The target is a phosphoglycerate mutase family protein from Actinomycetes.

Target sequence: MELLLIRHARPHHIVDPSGADPALDPDGQEQAQLLAKALRGGRHGEIHRLVSSPMRRARQTAEFVRSTLSLPVEFDDRIAELDRGWTTYGVNLDAYPTRSLLFHDMNSGRLGENTFDPDAFRERAVAGVEDIVTAADDDSRVAVVCHGGVINAYLAHILGTDRLFFTFPTYTSVTRVHAHGDELRELLSVNEADHLR

Starting nanobody binder, numbered sequentially rather than by an antibody scheme: QVQLVESGGGLVQAGGSLRLSCAASGFTLRDYYMHWYRQAPGKEREWVAAISGGDPKIHYADSVKGRFTISRDNAKNTVYLQMNSLKPEDTAVYYCNVSDDPNGIFGWYYWGQGTQVTVSA

Computed backbone of the complex, before any changes:
């Protein structure tokens, strides 16, 4: 089977004391439409299943794909991002003057004022994605709308690296993995975003 | 240190105009996504307009399209919101927001302190 790991489109960057779960901003809506158009007519062939994180930014991205491809959306809580329940989307501009500091904090289970368990997040994300892969028919292609952290966790797993966070997928990017039965996960590409040009 | 300072708010009669300014310091706004948001008393903060970095993309909320114009002056490191044909429902505190290029798992952001706009009948 072929797995397409898709990062959600651009959401509003908000602070909400009751819990930030932002909608797509207008640029994000345009990105999601371009993604949906590319998947309909893209080089990947037919998409047989569409799975999404339940978070609003992922649900709204998946809705553009659903409406364009006429596929039902299935939801999986295990592919939700590490920031579920946090009061912010995004980090304060002053908090991370370099990307090295950002990666160091995230790999240590910190992001701004928030903390998380990196091992628990990786285990949850990998289990969610692997269940999608193992449930799929051998000739099927599954699009999974999720998050940068989930994509990092799954790639770290198939590459066998302890570095949980090592890349920043762009909004609506497509990362492709070919699953050969239960043993081989072949990484075909990372961070495809040509549909935004 | 990063700062966003909004100015140009005030009291204006319906049908009038105001121009809001958002002066940035501590970074060069040319490469960043800049937004205007507003919040009326007792309501959620709502998005108004956006201008992207580089060769800009510009977006407006439906409620302000055709009346408001966002623009950027890179030499002054300032974003503007020209508000024409103002209505009482435009009354709010207006906030400037900057966010980084979406290269990361989470973008960077900063909020200004806001400027009050009051539109009387």
């Amino acid at each position: 089977m072929e797995l397409l790991l898709i990062r959600h489109a651009r959401p509003h960057h908000i602070v909400d004391p009751s819990g930030a779960d932002p909608a797509l901003d207008p640029d994000g809506q345009e990105q999601a439409q371009l993604l949906a158009k590319a998947l309909r007519g893209g080089r990947h062939g037919e998409i047989h299943r569409l799975v999404s994180s339940p978070m609003r930014r992922a649900r709204q991205t998946a809705e553009f794909v659903r409406s364009t491809l006429s596929l039902p959306v299935e939801f999986d809580d295990r592919i939700a991002e590490l920031d579920r329940g946090w009061t912010t989307y995004g980090v304060n501009l002053d908090a991370y003057p370099t990307r090295s500091l950002l990666f160091h904090d995230m790999n240590s289970g910190r992001l701004g004022e928030n903390t998380f368990d990196p091992d628990a997040f990786r285990e949850r994300a990998v289990a969610g994605v692997e269940d999608i892969v193992t449930a799929a028919d051998d000739d099927s292609r599954v699009a999974v709308v999720c998050h940068g952290g989930v994509i990092n966790a799954y790639l770290a797993h198939i590459l066998g690296t302890d570095r949980l966070f090592f890349t920043f997928p762009t909004y609506t990017s497509v990362t492709r993995v070919h699953a050969h039965g239960d043993e081989l996960r072949e990484l075909l590409s990372v961070n495809e975003a040509d549909h935004l040009r | 240190q990063v700062q966003l300072v909004e100015s140009g708010g005030g009291l204006v009669q319906a049908g009038g105009s105001l121009r809001l300014s958002c002066a940035a310091s501590g970074f060069t706004l040319r490469d960043y996504y800049m937004h205007w948001y507003r919040q009326a008393p007792g309501k959620e903060r709502e998005w108004v307009a956006a201008i992207s970095g580089g060769d800009p993309k510009i977006h407006y909320a439906d409620s302000v399209k055709g009346r408001f114009t966002i623009s950027r002056d890179n030499a002054k490191n300032t974003v503007y919101l020209q508000m024409n044909s103002l209505k009482p429902e435009d009354t709010a505190v207006y906030y400037c927001n900057v966010s980084d290029d979406p290269n990361g798992i989470f973008g960077w952001y900063y909020w200004g302190q806001g400027t009050q706009v009051t539109v009387s009948a």

All structures and binding outcomes here are computed predictions, not measurements.

## Mutant 1

Claim: H59→I/N103→E/F106→A binds better than the starting baseline. Agree or disagree?

Prediction: Disagree; it binds worse and is dropped. In the baseline, F106 of the binder's CDR3 loop nestles against target E81, L82, D83, M106 and L111. Alanine probably sacrifices that packing, but the mutant cannot be placed reliably, and the other substitutions may contribute.

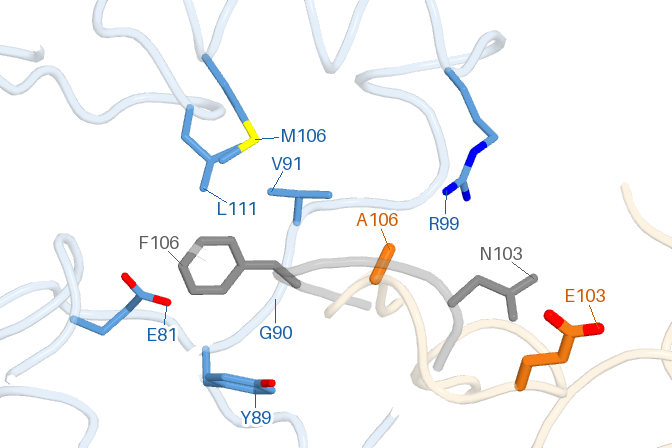
F106→A and N103→E, overlaid on the baseline pose near target E81, R99 and M106, with old side chains gray, new ones orange and target residues blue. Each close-up shows one of several predicted models, with close polar atoms joined by dashes; some don't hold up in repeat predictions, and the text doesn't count them.

## Mutant 2

If F106→W/Y109→A were adopted, would it be worth keeping?

Prediction: No, binding declines, and the modelled pose is uncertain. Alanine removes the binder's Y109 ring from a site lined by target H13, V15 and G90–N92, while tryptophan may crowd the F106 site. Either could be responsible.

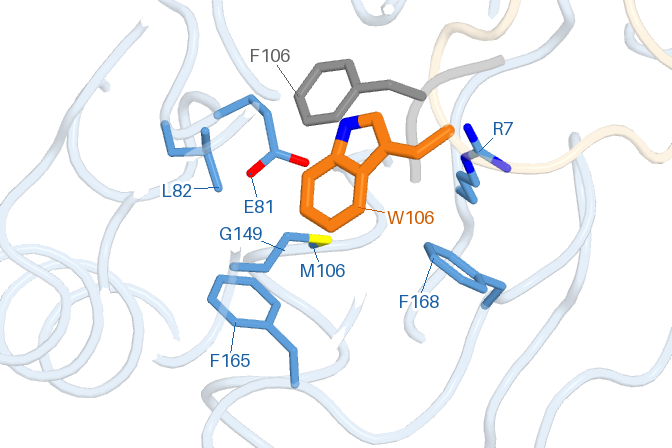
F106→W near target E81, L82 and M106.

## Mutant 3

In what direction, if any, would P102→Q/G104→S move binding?

Prediction: Upward, making this the baseline. In CDR3, S104 keeps the backbone hydrogen bond to target R7 and adds packing against target F168. Q102 gives up proline's contact with target Y171 and only grazes R99. The added packing may help, though neither substitution is tested alone.

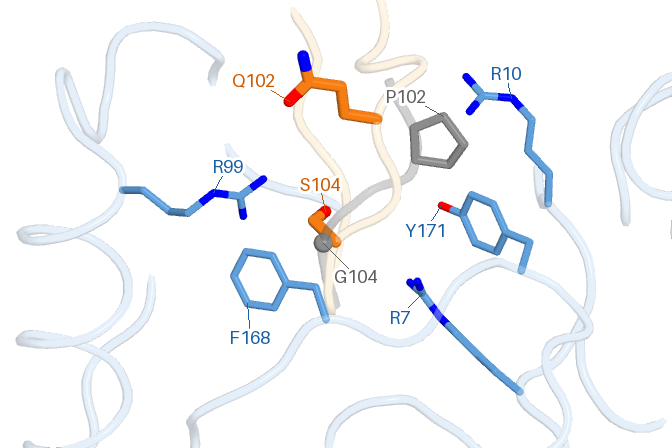
P102→Q/G104→S near target R7, R99, F168 and Y171.

## Mutant 4

Does W108→V impair binding?

Prediction: No; binding is left about intact, and the baseline stays. The CDR3 tryptophan touches target V91, L93, Y96 and L102, whereas valine reaches only L93. Despite its broad footprint, the ring apparently brings little net benefit.

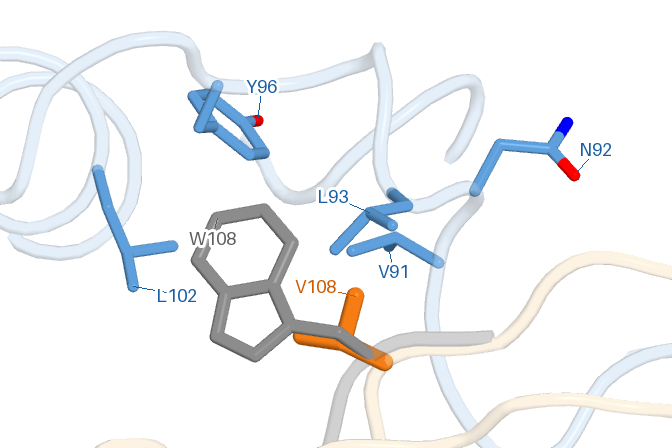
W108→V near target V91, L93, Y96 and L102.

## Mutant 5

Does G107→F cost us anything in binding?

Prediction: Yes, binding weakens, so glycine stays. Phenylalanine preserves the backbone hydrogen bond with target V91 and adds contacts with target R10, P11, H13, Y89 and Y171. More contact need not mean better fit: this stretch of CDR3 may need glycine's small size or flexibility.

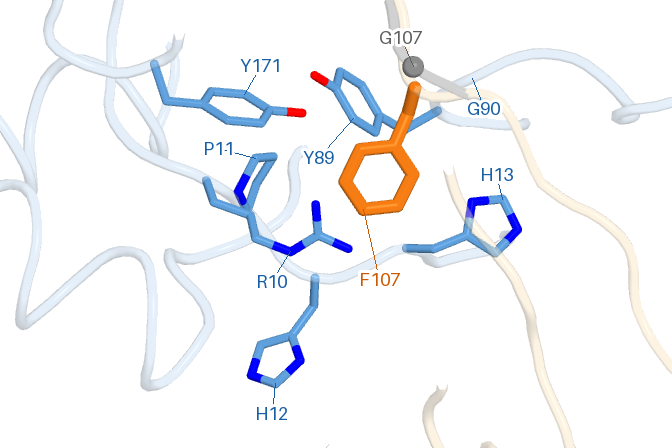
G107→F near target R10, H13, Y89 and Y171.

## Mutant 6

Claim: S99→T makes a better binder than the baseline. Agree or disagree?

Prediction: Disagree; it binds worse. Either residue at this CDR3 position hydrogen-bonds to target R10 and rests against H13, so the contacts do not explain the decline.

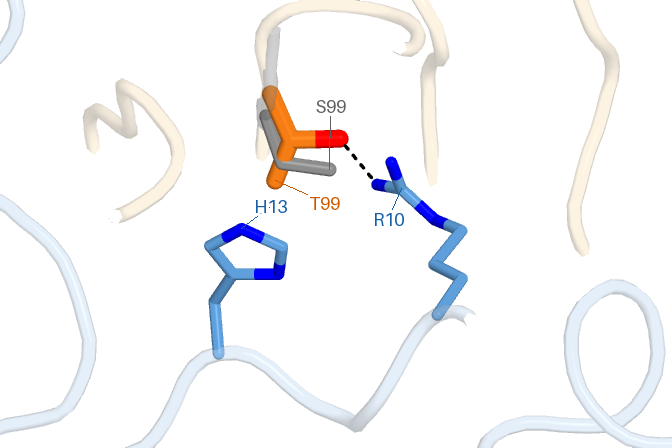
S99→T beside target R10 and H13.

## Mutant 7

Would K57→R/I105→L be worth keeping for binding purposes?

Prediction: Not especially; binding barely changes, and the pair is set aside. The salt bridge from CDR2 position 57 shifts from target E30 to D27. Leucine reproduces isoleucine's backbone bond to target R7 and its packing against M106, G148, F165 and F168. Both look like even exchanges.

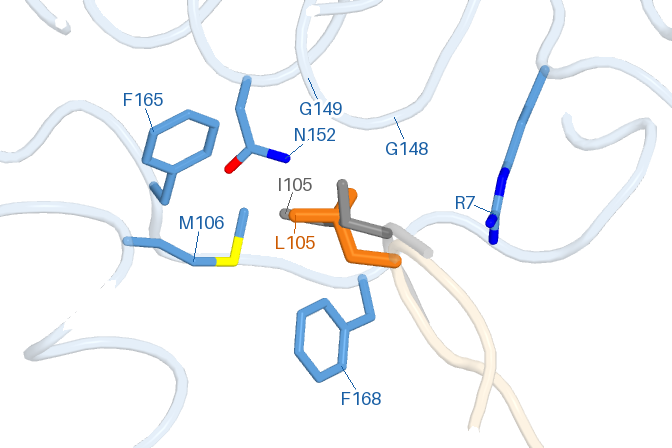
I105→L among target R7, M106, F165 and F168.

## Mutant 8

Which way, if any, would N97→T move binding?

Prediction: Downward. N97, at the base of CDR3, brushes target H13, while threonine finds no lasting contact. Binder F27 also loses its packing against target L93, suggesting an indirect effect on loop positioning.

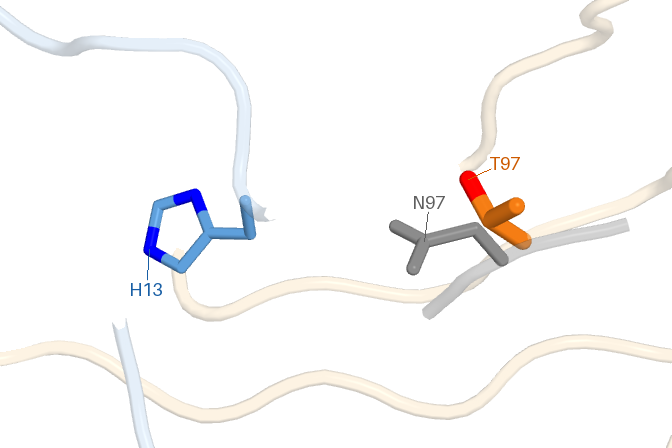
N97→T near target H13.

## Mutant 9

Does F27→W/G107→Y impair binding?

Prediction: Yes, severely. In CDR1, W27 still touches target L93. Y107 presses against target P11, H13 and Y89, while binder S99 loses its packing on target H13 and binder D100 its backbone bond to target R10. As in mutant 5, a ring at 107 may be intrusive, although W27 could share the blame.

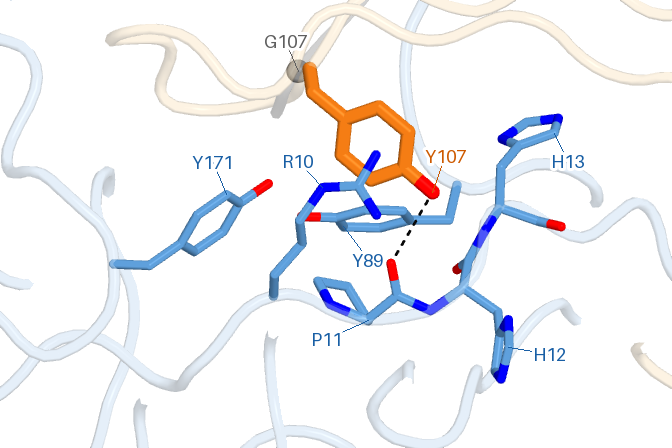
G107→Y near target P11, H13 and Y89.

## Mutant 10

Does F27→S/Y109→F cost us any binding?

Prediction: Yes, some is lost. Binder position 27 lets go of target L93. F109 retains packing only against target H13 and G90, and loses the backbone bonds to V91 and L93. Those bonds do not use tyrosine's hydroxyl, so the loop probably shifts, through either substitution.

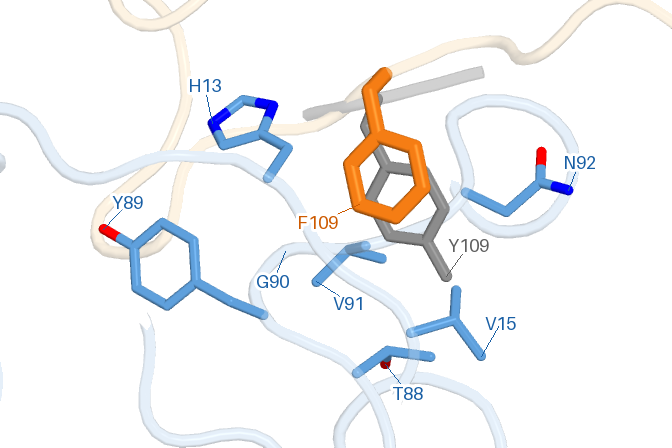
Y109→F near target H13, G90 and V91.

## Mutant 11

Claim: S52→N/I105→L/W108→G binds better than the baseline. Agree or disagree?

Prediction: Agree, and all three substitutions carry forward. In CDR2, the longer N52 hydrogen-bonds to target D27 where serine had no stable partner, though binder Y33 loses its own bond there. L105 keeps isoleucine's contacts, G108 sheds tryptophan's packing, and binder D101 gains a salt bridge with target R10. The new polar contacts may explain the gain, but no substitution is isolated.

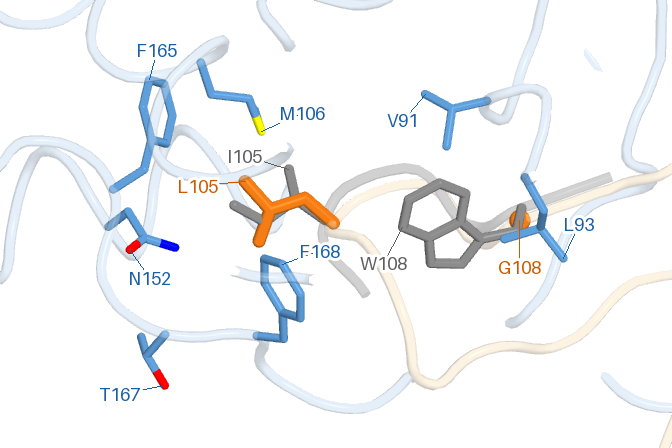
I105→L and W108→G near target V91, L93, M106 and F168.

## Mutant 12

If Y110→K were adopted, would it be worth keeping?

Prediction: Yes, binding improves, and it joins the baseline. The CDR3 tyrosine lies against target L93 and D94, whereas lysine only skims L93. Binder Y32 now reaches target L93, and binder Y109 trades target N92 for V15 and T88. Removing the ring may let neighbours settle; no salt bridge to target D94 appears.

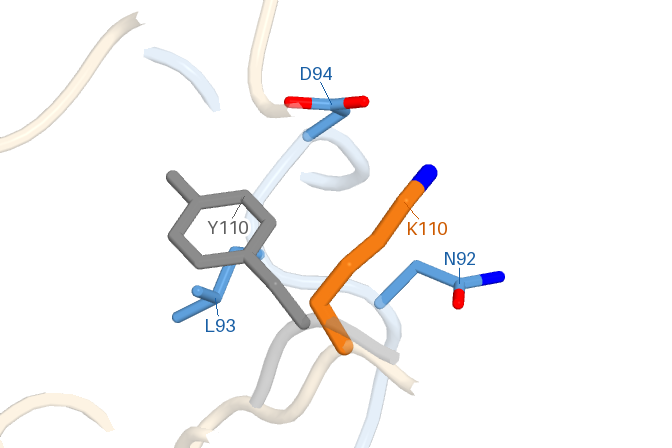
Y110→K near target N92, L93 and D94.

## Mutant 13

In what direction, if any, would N97→D/G107→D move binding?

Prediction: Downward. D107 gains a salt bridge with target R10 and hydrogen bonds to H13 and Y171, but binder positions 97 and 106 lose their hydrogen bonds to target H13. Those losses, or the cost of burying a charge where glycine sat, may outweigh the gains.

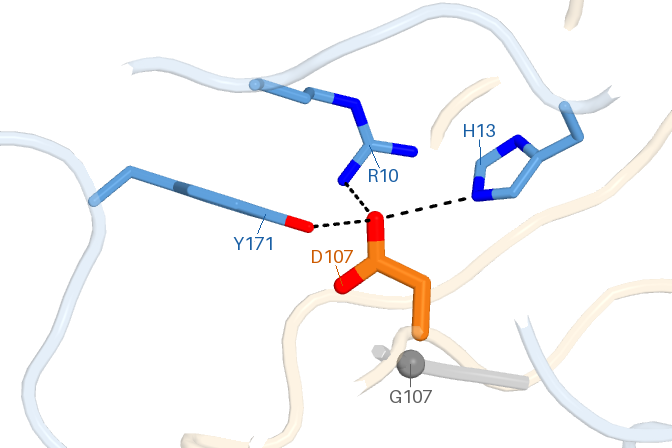
G107→D beside target R10, H13 and Y171.

## Mutant 14

Does D100→R impair binding?

Prediction: No; binding is about the same, and the baseline keeps D100. Both residues make only glancing contact with target R10 and L93, which may be why this CDR3 position tolerates charge reversal.

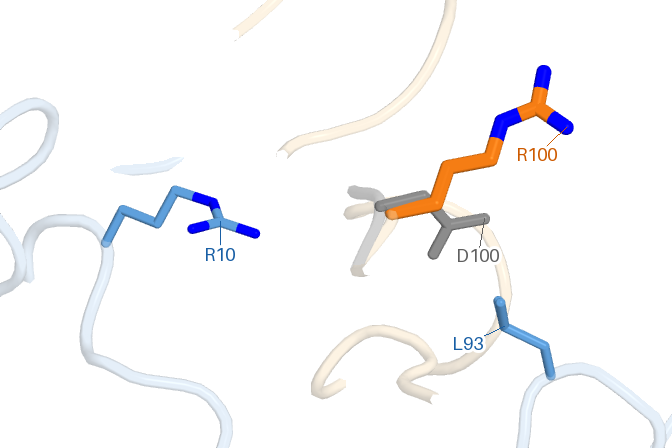
D100→R near target R10 and L93.

## Mutant 15

Does N103→S cost us anything in binding?

Prediction: No, it gains binding and becomes the baseline. In CDR3, asparagine lightly touches target V91, R99, L102 and F168; serine is similarly loose against V91, L93, Y96 and L102. Binder Y109 loses its packing on target H13. These contacts leave the gain unexplained.

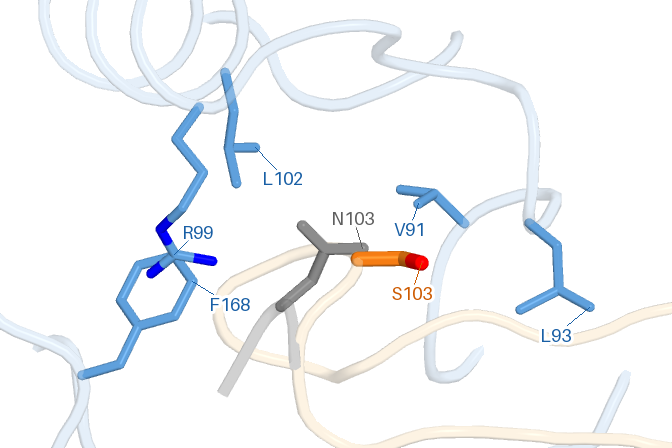
N103→S near target V91, L93, R99 and L102.

## Mutant 16

Claim: N52→L/S104→D/L105→Y improves on the baseline. Agree or disagree?

Prediction: Disagree; it binds far worse. L52 cannot make asparagine's hydrogen bond to target D27. D104 exchanges packing on target V91 and L111 for F168 and a salt bridge with R99. Y105 loses target G148 and F165, perhaps being too large or polar for that largely hydrophobic site. The three effects cannot be separated.

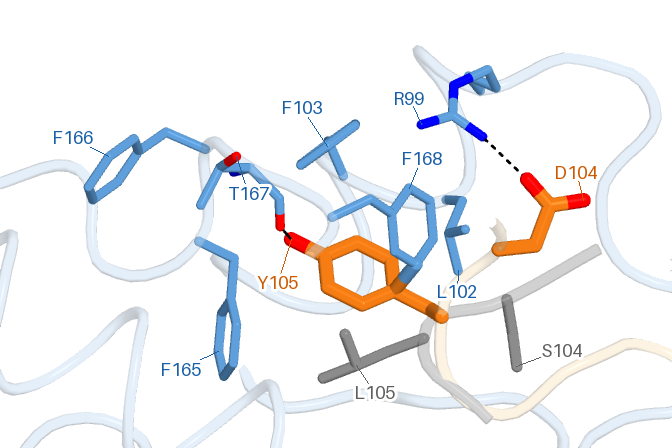
S104→D and L105→Y near target R99, L102, F165 and F168.

## Mutant 17

Would S104→M/Y109→I be worth adopting?

Prediction: No, binding declines. M104 loses serine's packing against target V91 and L111. I109 keeps the backbone bonds but no longer reaches target V15, T88 or Y89, and binder L105 loses target F165. Reduced packing from either substitution is a plausible cause.

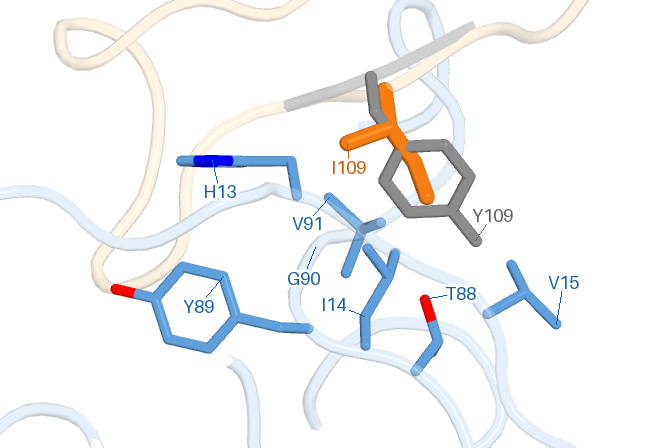
Y109→I near target H13, V15, T88 and Y89.

## What the target wants

The best design is mutant 15, predicted to bind far better than the start. It carries S52→N/P102→Q/N103→S/G104→S/I105→L/W108→G/Y110→K.

Final sequence: QVQLVESGGGLVQAGGSLRLSCAASGFTLRDYYMHWYRQAPGKEREWVAAINGGDPKIHYADSVKGRFTISRDNAKNTVYLQMNSLKPEDTAVYYCNVSDDQSSLFGGYKWGQGTQVTVSA

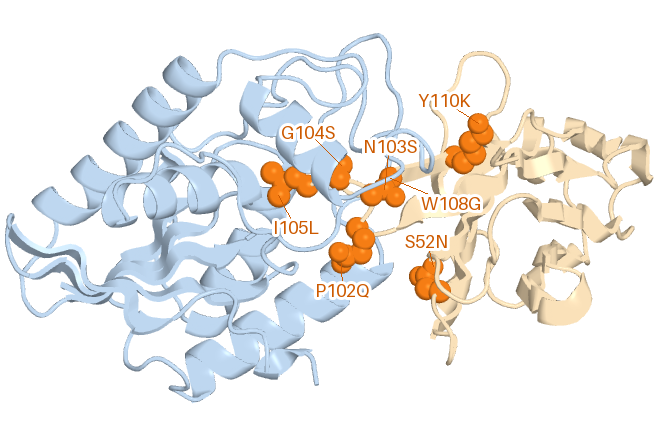
The final complex, with the target pale blue, the binder pale orange and side chains that differ from the start as orange spheres.

The predictions favor an interface carried by CDR3: leucine or isoleucine at 105 against target M106, F165 and F168, phenylalanine at 106 against target E81–D83, and glycine at 107 and tyrosine at 109 pairing with the target backbone at V91 and L93.

Around this core, they favor polar partners: binder S99 and D101 for target R10, and binder N52 for target D27. Serine suits binder 103 and apparently 104, while 108 and 110 need no aromatic ring.

The predictions argue against bulk at binder 107 and threonine at 97 or 99. Less certainly, because the substitutions come in combinations, they also disfavor aspartate at 107, tyrosine at 105, larger residues at 104, and replacing F106 or Y109.